A phenylalanine on a helix of the target, an NrdH-redoxin from Planctomycetota, offers a binder a broad aromatic surface, with histidines and glutamates nearby. The starting design was a helical minibinder of 87 residues.

Target sequence: MKVVLYSRKGCHLCENAEEMLLFHHPAAVTVDIDTAIELKQLYSLRVPVLVIDEQVALEGNFQEHEIVRCLKTLAK

Starting binder sequence: SEEKEIAKIKKKVAKINKKAVPIGLYFLEAEENGTASSAIISAFMRLRREKVRLIKEMAKVKTKKEAEKVKKEMKKIKKAMKKVKAQ

Modelled complex:
């Protein structure tokens, strides 16, 4: 299971999402969208964006229990 | 090799991290249901933040010595989380 969080600096929702995600899934990878123009174009108005197995699972203002549910559902 | 030893330590830390997940789920439910004090929730959240910092540090380790240091701190955090839960 490949878990990626698209994020940017100075984003409070992104910081909270990263903390929640890394606690429940330490193998998750965080990607700073400001490192690539195509990522900025795709995600700048949507961050934080949680992608699991290359499909968007959650975006914007999502809660910790939603993260747990997605990890549990898609892990199996 | 040193790279192989670091990989073994990372596997041990992954097991430690996996065991902490149920403790976090306990506190997530306790906060949602109002069955734990705000002081206990705050104590757990401080430990969770420190654990996340250590997860990020483990991804950056380059030597066996660094990896062992992070593993020791991870074990301390897990023990502290269990202690807070027992309260």
């Amino acid at each position: 299971m490949k878990v990626v969080l698209y994020s940017r600096k100075g984003c409070h929702l992104c910081e909270n999402a990263e903390e929640m995600l890394l606690f429940h899934h330490p193998a998750a990878v965080t990607v700073d969208i400001d490192t690539a123009i195509e990522l900025k174009q795709l995600y700048s108005l949507r961050v934080p964006v949680l992608v699991i197995d290359e499909q968007v699972a959650l975006e914007g203002n999502f809660q910790e229990h939603e993260i747990v549910r997605c990890l549990k559902t898609l892990a199996k | 090799s040193e790279e192989k030893e670091i990989a073994k330590i990372k596997k041990k830390v992954a097991k430690i991290n996996k065991k902490a997940v149920p403790i976090g789920l306990y506190f997530l439910e306790a906060e949602e249901n109002g069955t734990a004090s705000s002081a206990i929730i705050s104590a757990f959240m401080r430990l969770r933040r420190e654990k996340v910092r250590l997860i990020k540090e483990m991804a950056k380790v380059k030597t066996k010595k660094e990896a062992e240091k992070v593993k020791k701190e991870m074990k301390k955090i897990k023990k502290a989380m269990k202690k807070v839960k027992a309260q």

That phenylalanine, Phe23, lay against the binder's second helix, which also reached target Glu18, Glu19, Leu22, Pro26 and Glu64. The first helix met target His24, Pro26, Glu64, His65 and Val68. All structures and binding effects described here came from computation rather than experiment. Each mutant was compared with the template, meaning the best design up to that point.

## Mutant 1: R48Y/I55E

R48Y/I55E was predicted to weaken binding greatly, and the binder could not be placed reliably. In the second helix, Arg48 had formed salt bridges with target Glu19 and Glu64 and leaned on Phe23, while Ile55 had covered Leu22 and Pro26. Losing a positive charge and putting a carboxylate against a nonpolar patch could each have been costly.

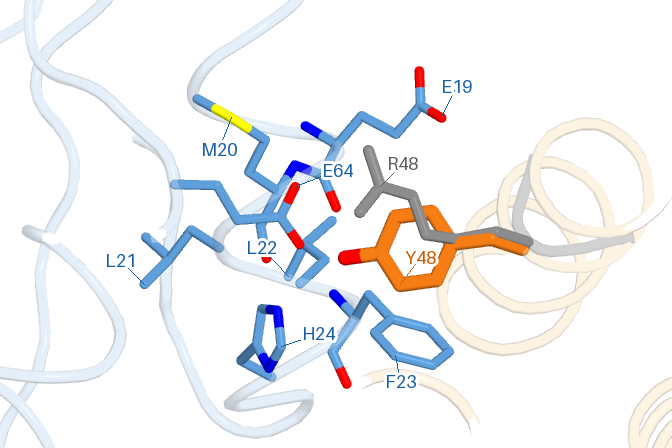
R48Y laid onto the earlier pose near target Glu19, Phe23 and Glu64, with the old side chain gray, the new one orange and target residues blue. Each close-up shows one of several predicted models, with close polar atoms joined by dashes; the text goes by what most predictions agree on, which may be fewer bonds.

## Mutant 2: N17H

With N17H, in the first helix, the binder was predicted to bind more tightly, and this became the template. Asn17 had rested on target Pro26. Histidine kept that contact, packed against Phe23 and hydrogen-bonded to its backbone, which plausibly explained the gain. Binder Arg49 also gained a salt bridge with target Glu19, while binder Phe44, Lys51 and Met81 stopped packing on Phe23.

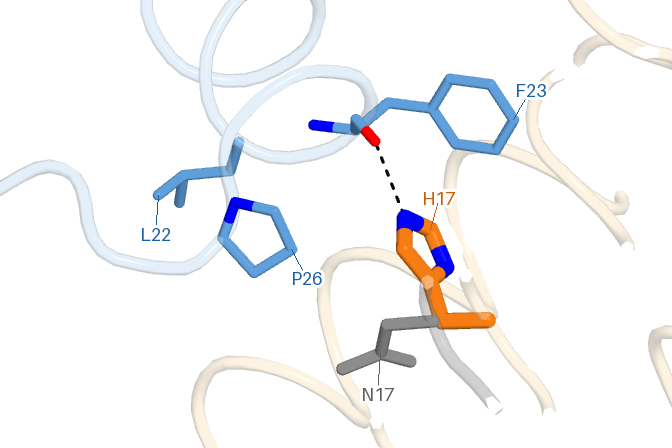
N17H beside target Leu22, Phe23 and Pro26.

## Mutant 3: R48K/K56H

R48K/K56H was predicted to bind far more weakly, with no dependable model of the complex. Lysine kept the charge at 48 but may not have bridged target Glu19 and Glu64 as arginine's broad tip had. Histidine, shorter and mostly neutral, was a doubtful substitute for Lys56's salt bridge with target Glu18. Either could have been responsible.

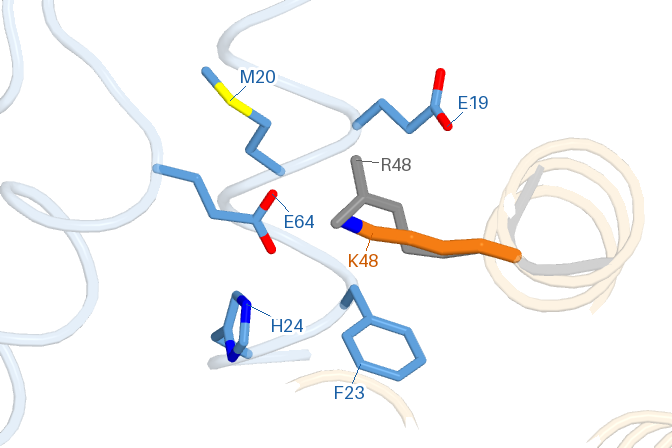
R48K laid onto the earlier pose near target Glu19, Phe23 and Glu64.

## Mutant 4: K51L

K51L, in the second helix, was predicted to strengthen binding and joined N17H in the template. Lys51 had only grazed target Phe23, whereas leucine packed against it, although binder His17 lost its own packing there. A branched hydrocarbon probably suited the aromatic ring better than a flexible, charged side chain.

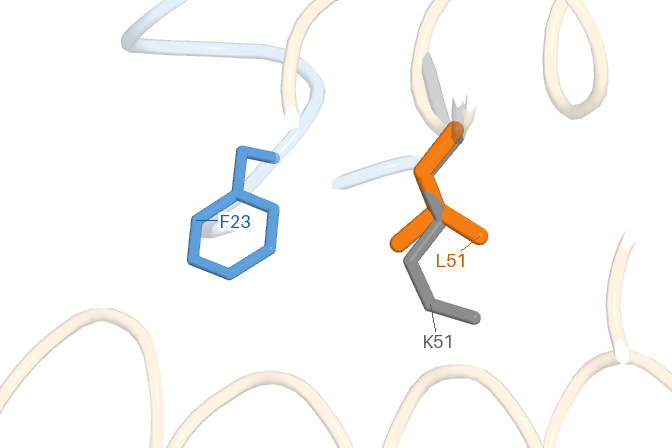
K51L next to target Phe23.

## Mutant 5: P22E/L28M

P22E/L28M, both in the first helix, left predicted binding about the same and was not kept. Neither residue at binder position 22 made lasting contact. Met28 retained leucine's packing on target Glu64 and His65 and added Val68. Binder Val21 settled against Phe23, but Leu25 left His24, so gains and losses may have cancelled.

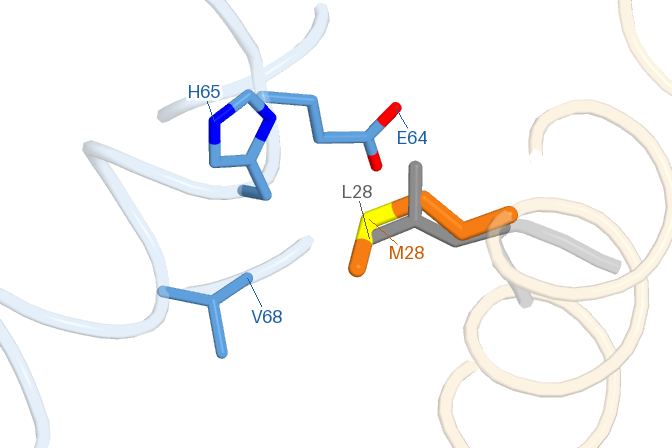
L28M among target Glu64, His65 and Val68.

## Mutant 6: V52Y

A large weakening of binding was predicted for V52Y. In the second helix, Val52 had nestled among target Glu19, Leu22 and Phe23. Tyrosine lost Phe23, reached Glu15 and Glu18, and hydrogen-bonded to the latter. Binder His17 and Ala20 gained contacts, but Leu25, Leu28 and Lys56 each lost one. The bulky ring probably shifted the binder out of a snug fit.

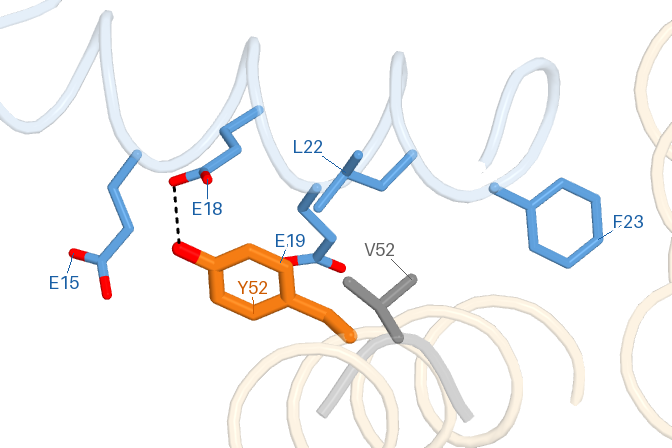
V52Y with target Glu15, Glu18, Glu19, Leu22 and Phe23.

## Mutant 7: A20I/L25Q

The first-helix pair A20I/L25Q was predicted to bind more weakly. Ile20 packed on target Phe23, which alanine had merely brushed, but Gln25 scarcely reached His24 and Val68, both previously covered by leucine. Binder Leu28 also lost packing on His65, and Arg49 on Glu19. A polar amide may have suited the Val68 patch poorly, though neither replacement was tested alone.

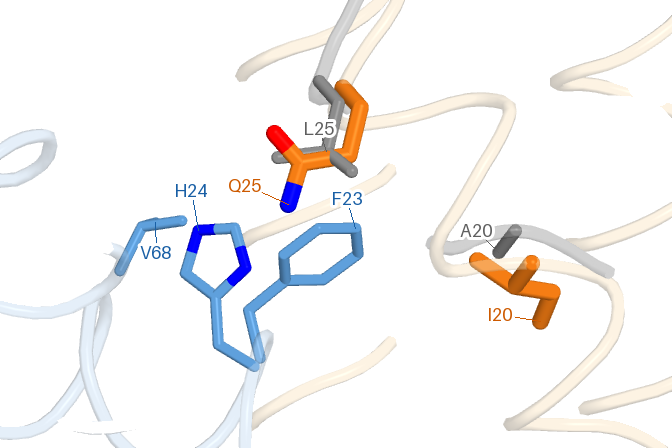
L25Q and A20I facing target Phe23, His24 and Val68.

## Mutant 8: L25M

L25M made no appreciable difference to predicted binding, so leucine stayed. Methionine held on to target Val68 but gave up His24, suggesting that a nonpolar side chain of similar size was enough here.

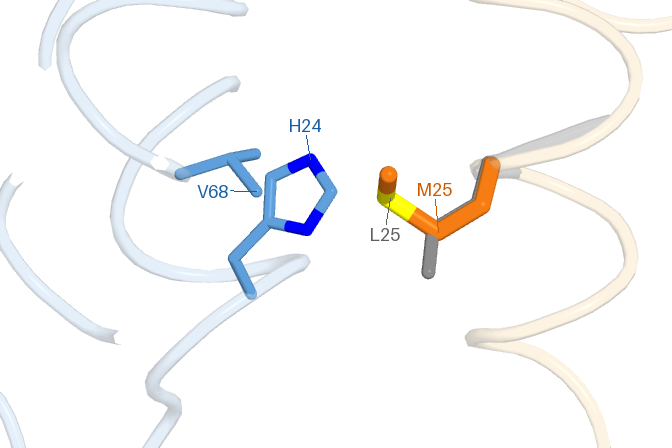
L25M near target His24 and Val68.

## Mutant 9: V21A

V21A, in the first helix, was predicted to weaken binding sharply. Valine had only skimmed target Phe23 and His24, and alanine still skimmed Phe23. So small a change in contacts did not explain the size of the effect.

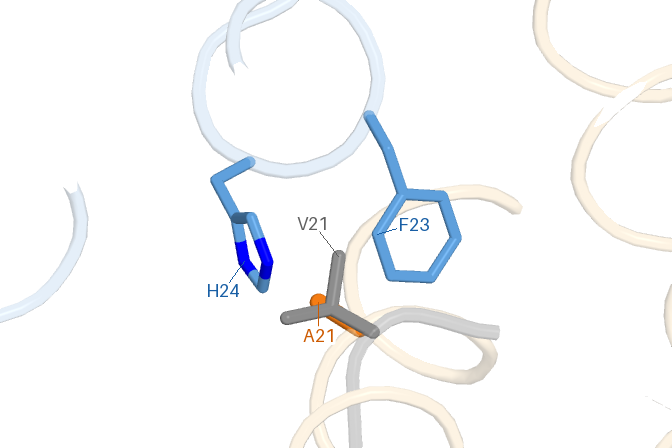
V21A beside target Phe23 and His24.

## Mutant 10: A7E

Predicted binding was essentially unchanged by A7E, which was not carried forward. This position, early in the first helix, made no steady contact with the target as either alanine or glutamate.

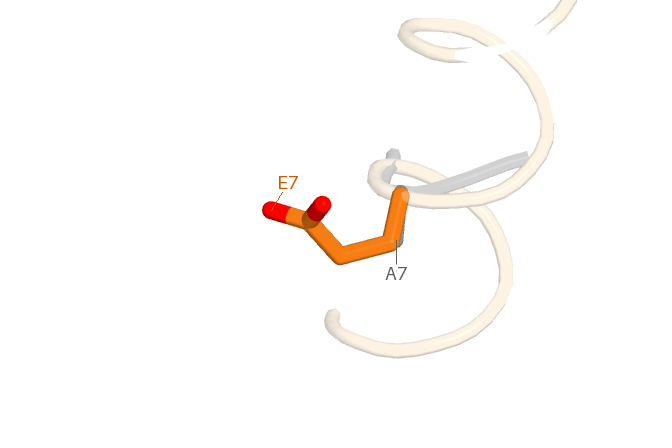
A7E, with no target residue close enough to be drawn.

## Mutant 11: G24A/L28N

G24A/L28N was predicted to bind much more weakly, and no trustworthy arrangement of the two proteins emerged. Binder Gly24 had lain just within reach of target Phe23, and Leu28 had packed on Glu64 and His65. An added methyl group might have crowded the ring, or the shorter, polar asparagine might have failed to replace leucine's packing.

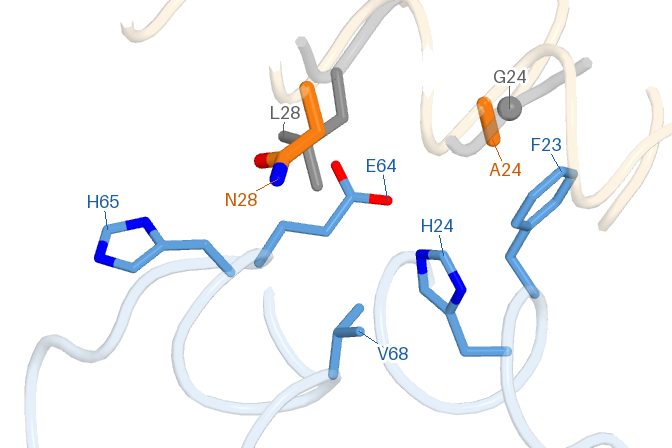
L28N and G24A with target Phe23, His24, Glu64, His65 and Val68.

## Mutant 12: L25Y

L25Y was predicted to weaken binding severely. Tyrosine packed on target His24 and Val68 just as leucine had, so the contacts offered no explanation. Since methionine was tolerated, the rigid ring may simply have been too large.

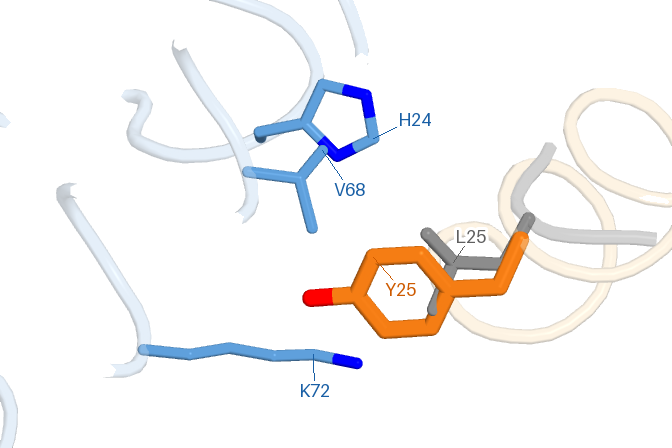
L25Y near target His24, Val68 and Lys72.

## Mutant 13: K56Y

The K56Y mutant was predicted to bind more weakly. Tyrosine preserved the packing on target Leu22 but exchanged the salt bridge with Glu18 for a hydrogen bond. Binder Glu32 gained packing on His65, yet the lost charge pairing probably mattered more.

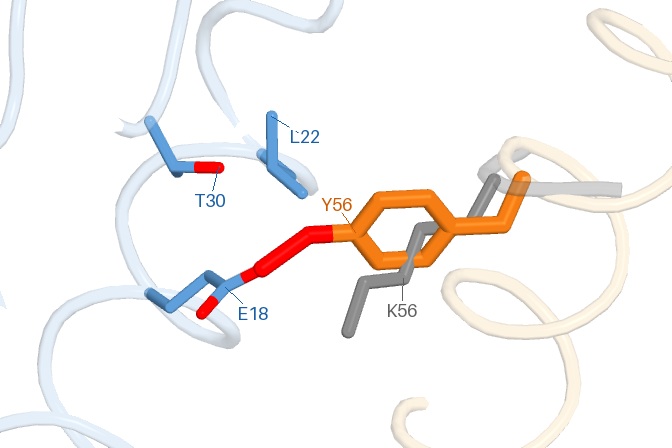
K56Y with target Glu18, Leu22 and Thr30.

## Mutant 14: K18A/V21R

K18A/V21R was predicted to strengthen binding, and both replacements entered the template. Binder position 18 had no steady target contact before or after. Arg21 packed on target His24 and hydrogen-bonded to it, where valine had made only glancing contact. That was an appealing explanation, but the replacements came together, so neither could take the credit.

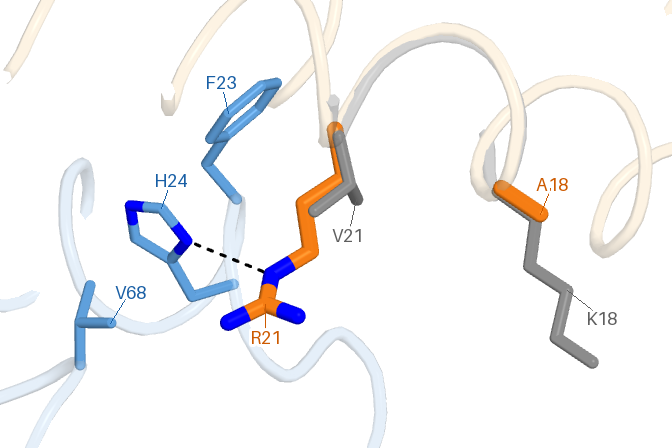
V21R and K18A with target Phe23, His24 and Val68.

## Mutant 15: H17M

With H17M, predicted binding stayed about level, and histidine was retained. Methionine gave up the hydrogen bond to the target's Phe23 backbone but packed on both Phe23 and Pro26, and binder Ala20 also met Phe23. Extra packing may have compensated for the lost bond.

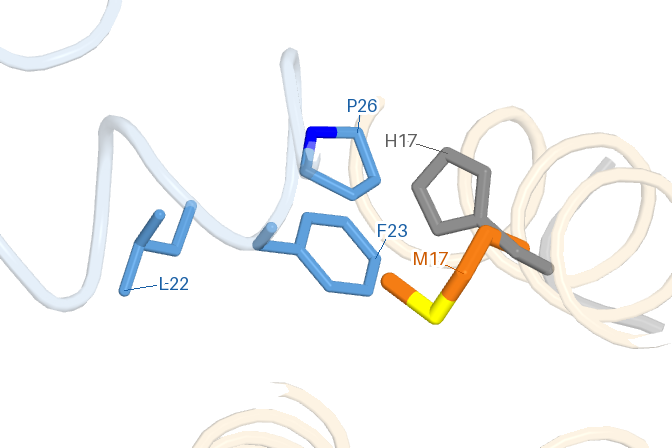
H17M beside target Leu22, Phe23 and Pro26.

## Mutant 16: H17N/R21V

H17N/R21V restored two starting residues with little change in predicted binding, and the template stood. Asn17 kept only target Pro26, Val21 made faint contact with Phe23 and His24, and binder Ala20 packed on Phe23. Both hydrogen bonds were gone, so neither appeared essential with Ala18 and Leu51 present, a caution against overreading the earlier gains.

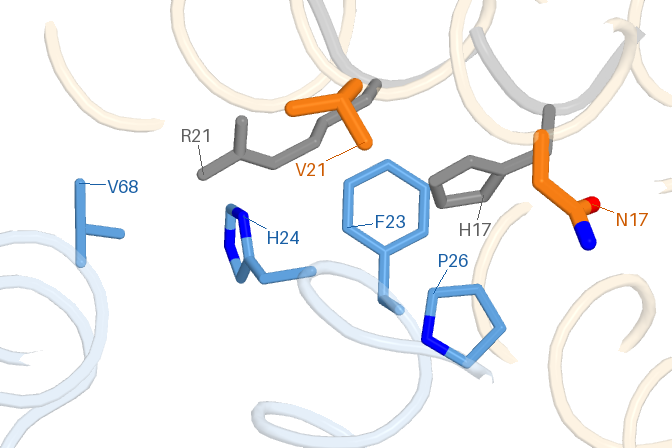
R21V and H17N with target Phe23, His24, Pro26 and Val68.

## What this target wants from a binder

The best design overall was mutant 14, carrying N17H/K18A/V21R/K51L. It was predicted to bind far more tightly than the starting design, through a confidently modelled interface.

Final binder sequence: SEEKEIAKIKKKVAKIHAKARPIGLYFLEAEENGTASSAIISAFMRLRRELVRLIKEMAKVKTKKEAEKVKKEMKKIKKAMKKVKAQ

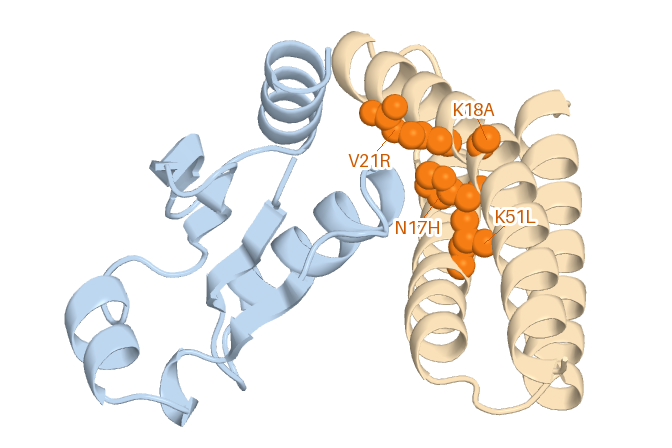
The whole final complex, with the target pale blue, the binder pale orange and side chains that differ from the start as orange spheres.

The predictions favored compact nonpolar side chains around target Phe23, namely binder Leu51 and Val52, with Ile55 covering neighboring Pro26. They also favored medium-sized nonpolar residues at binder positions 25 and 28, against target His24, Val68, Glu64 and His65, where leucine served and methionine was tolerated.

Positive charges on the binder complemented the target's glutamates: Arg48 paired with Glu19 and Glu64, Arg49 with Glu19, and Lys56 with Glu18. Of these, only Lys56 was replaced alone. Binder positions 17 and 21 were more flexible, with histidine, methionine or asparagine workable at 17 and arginine or valine at 21, depending on the rest of the design.

The predictions argued against tyrosine at binder positions 25, 52 and 56, and alanine at 21. Polar residues at 25, 28 or 55, and any replacement of Gly24 or Arg48, also looked risky, although that evidence came only from double mutants.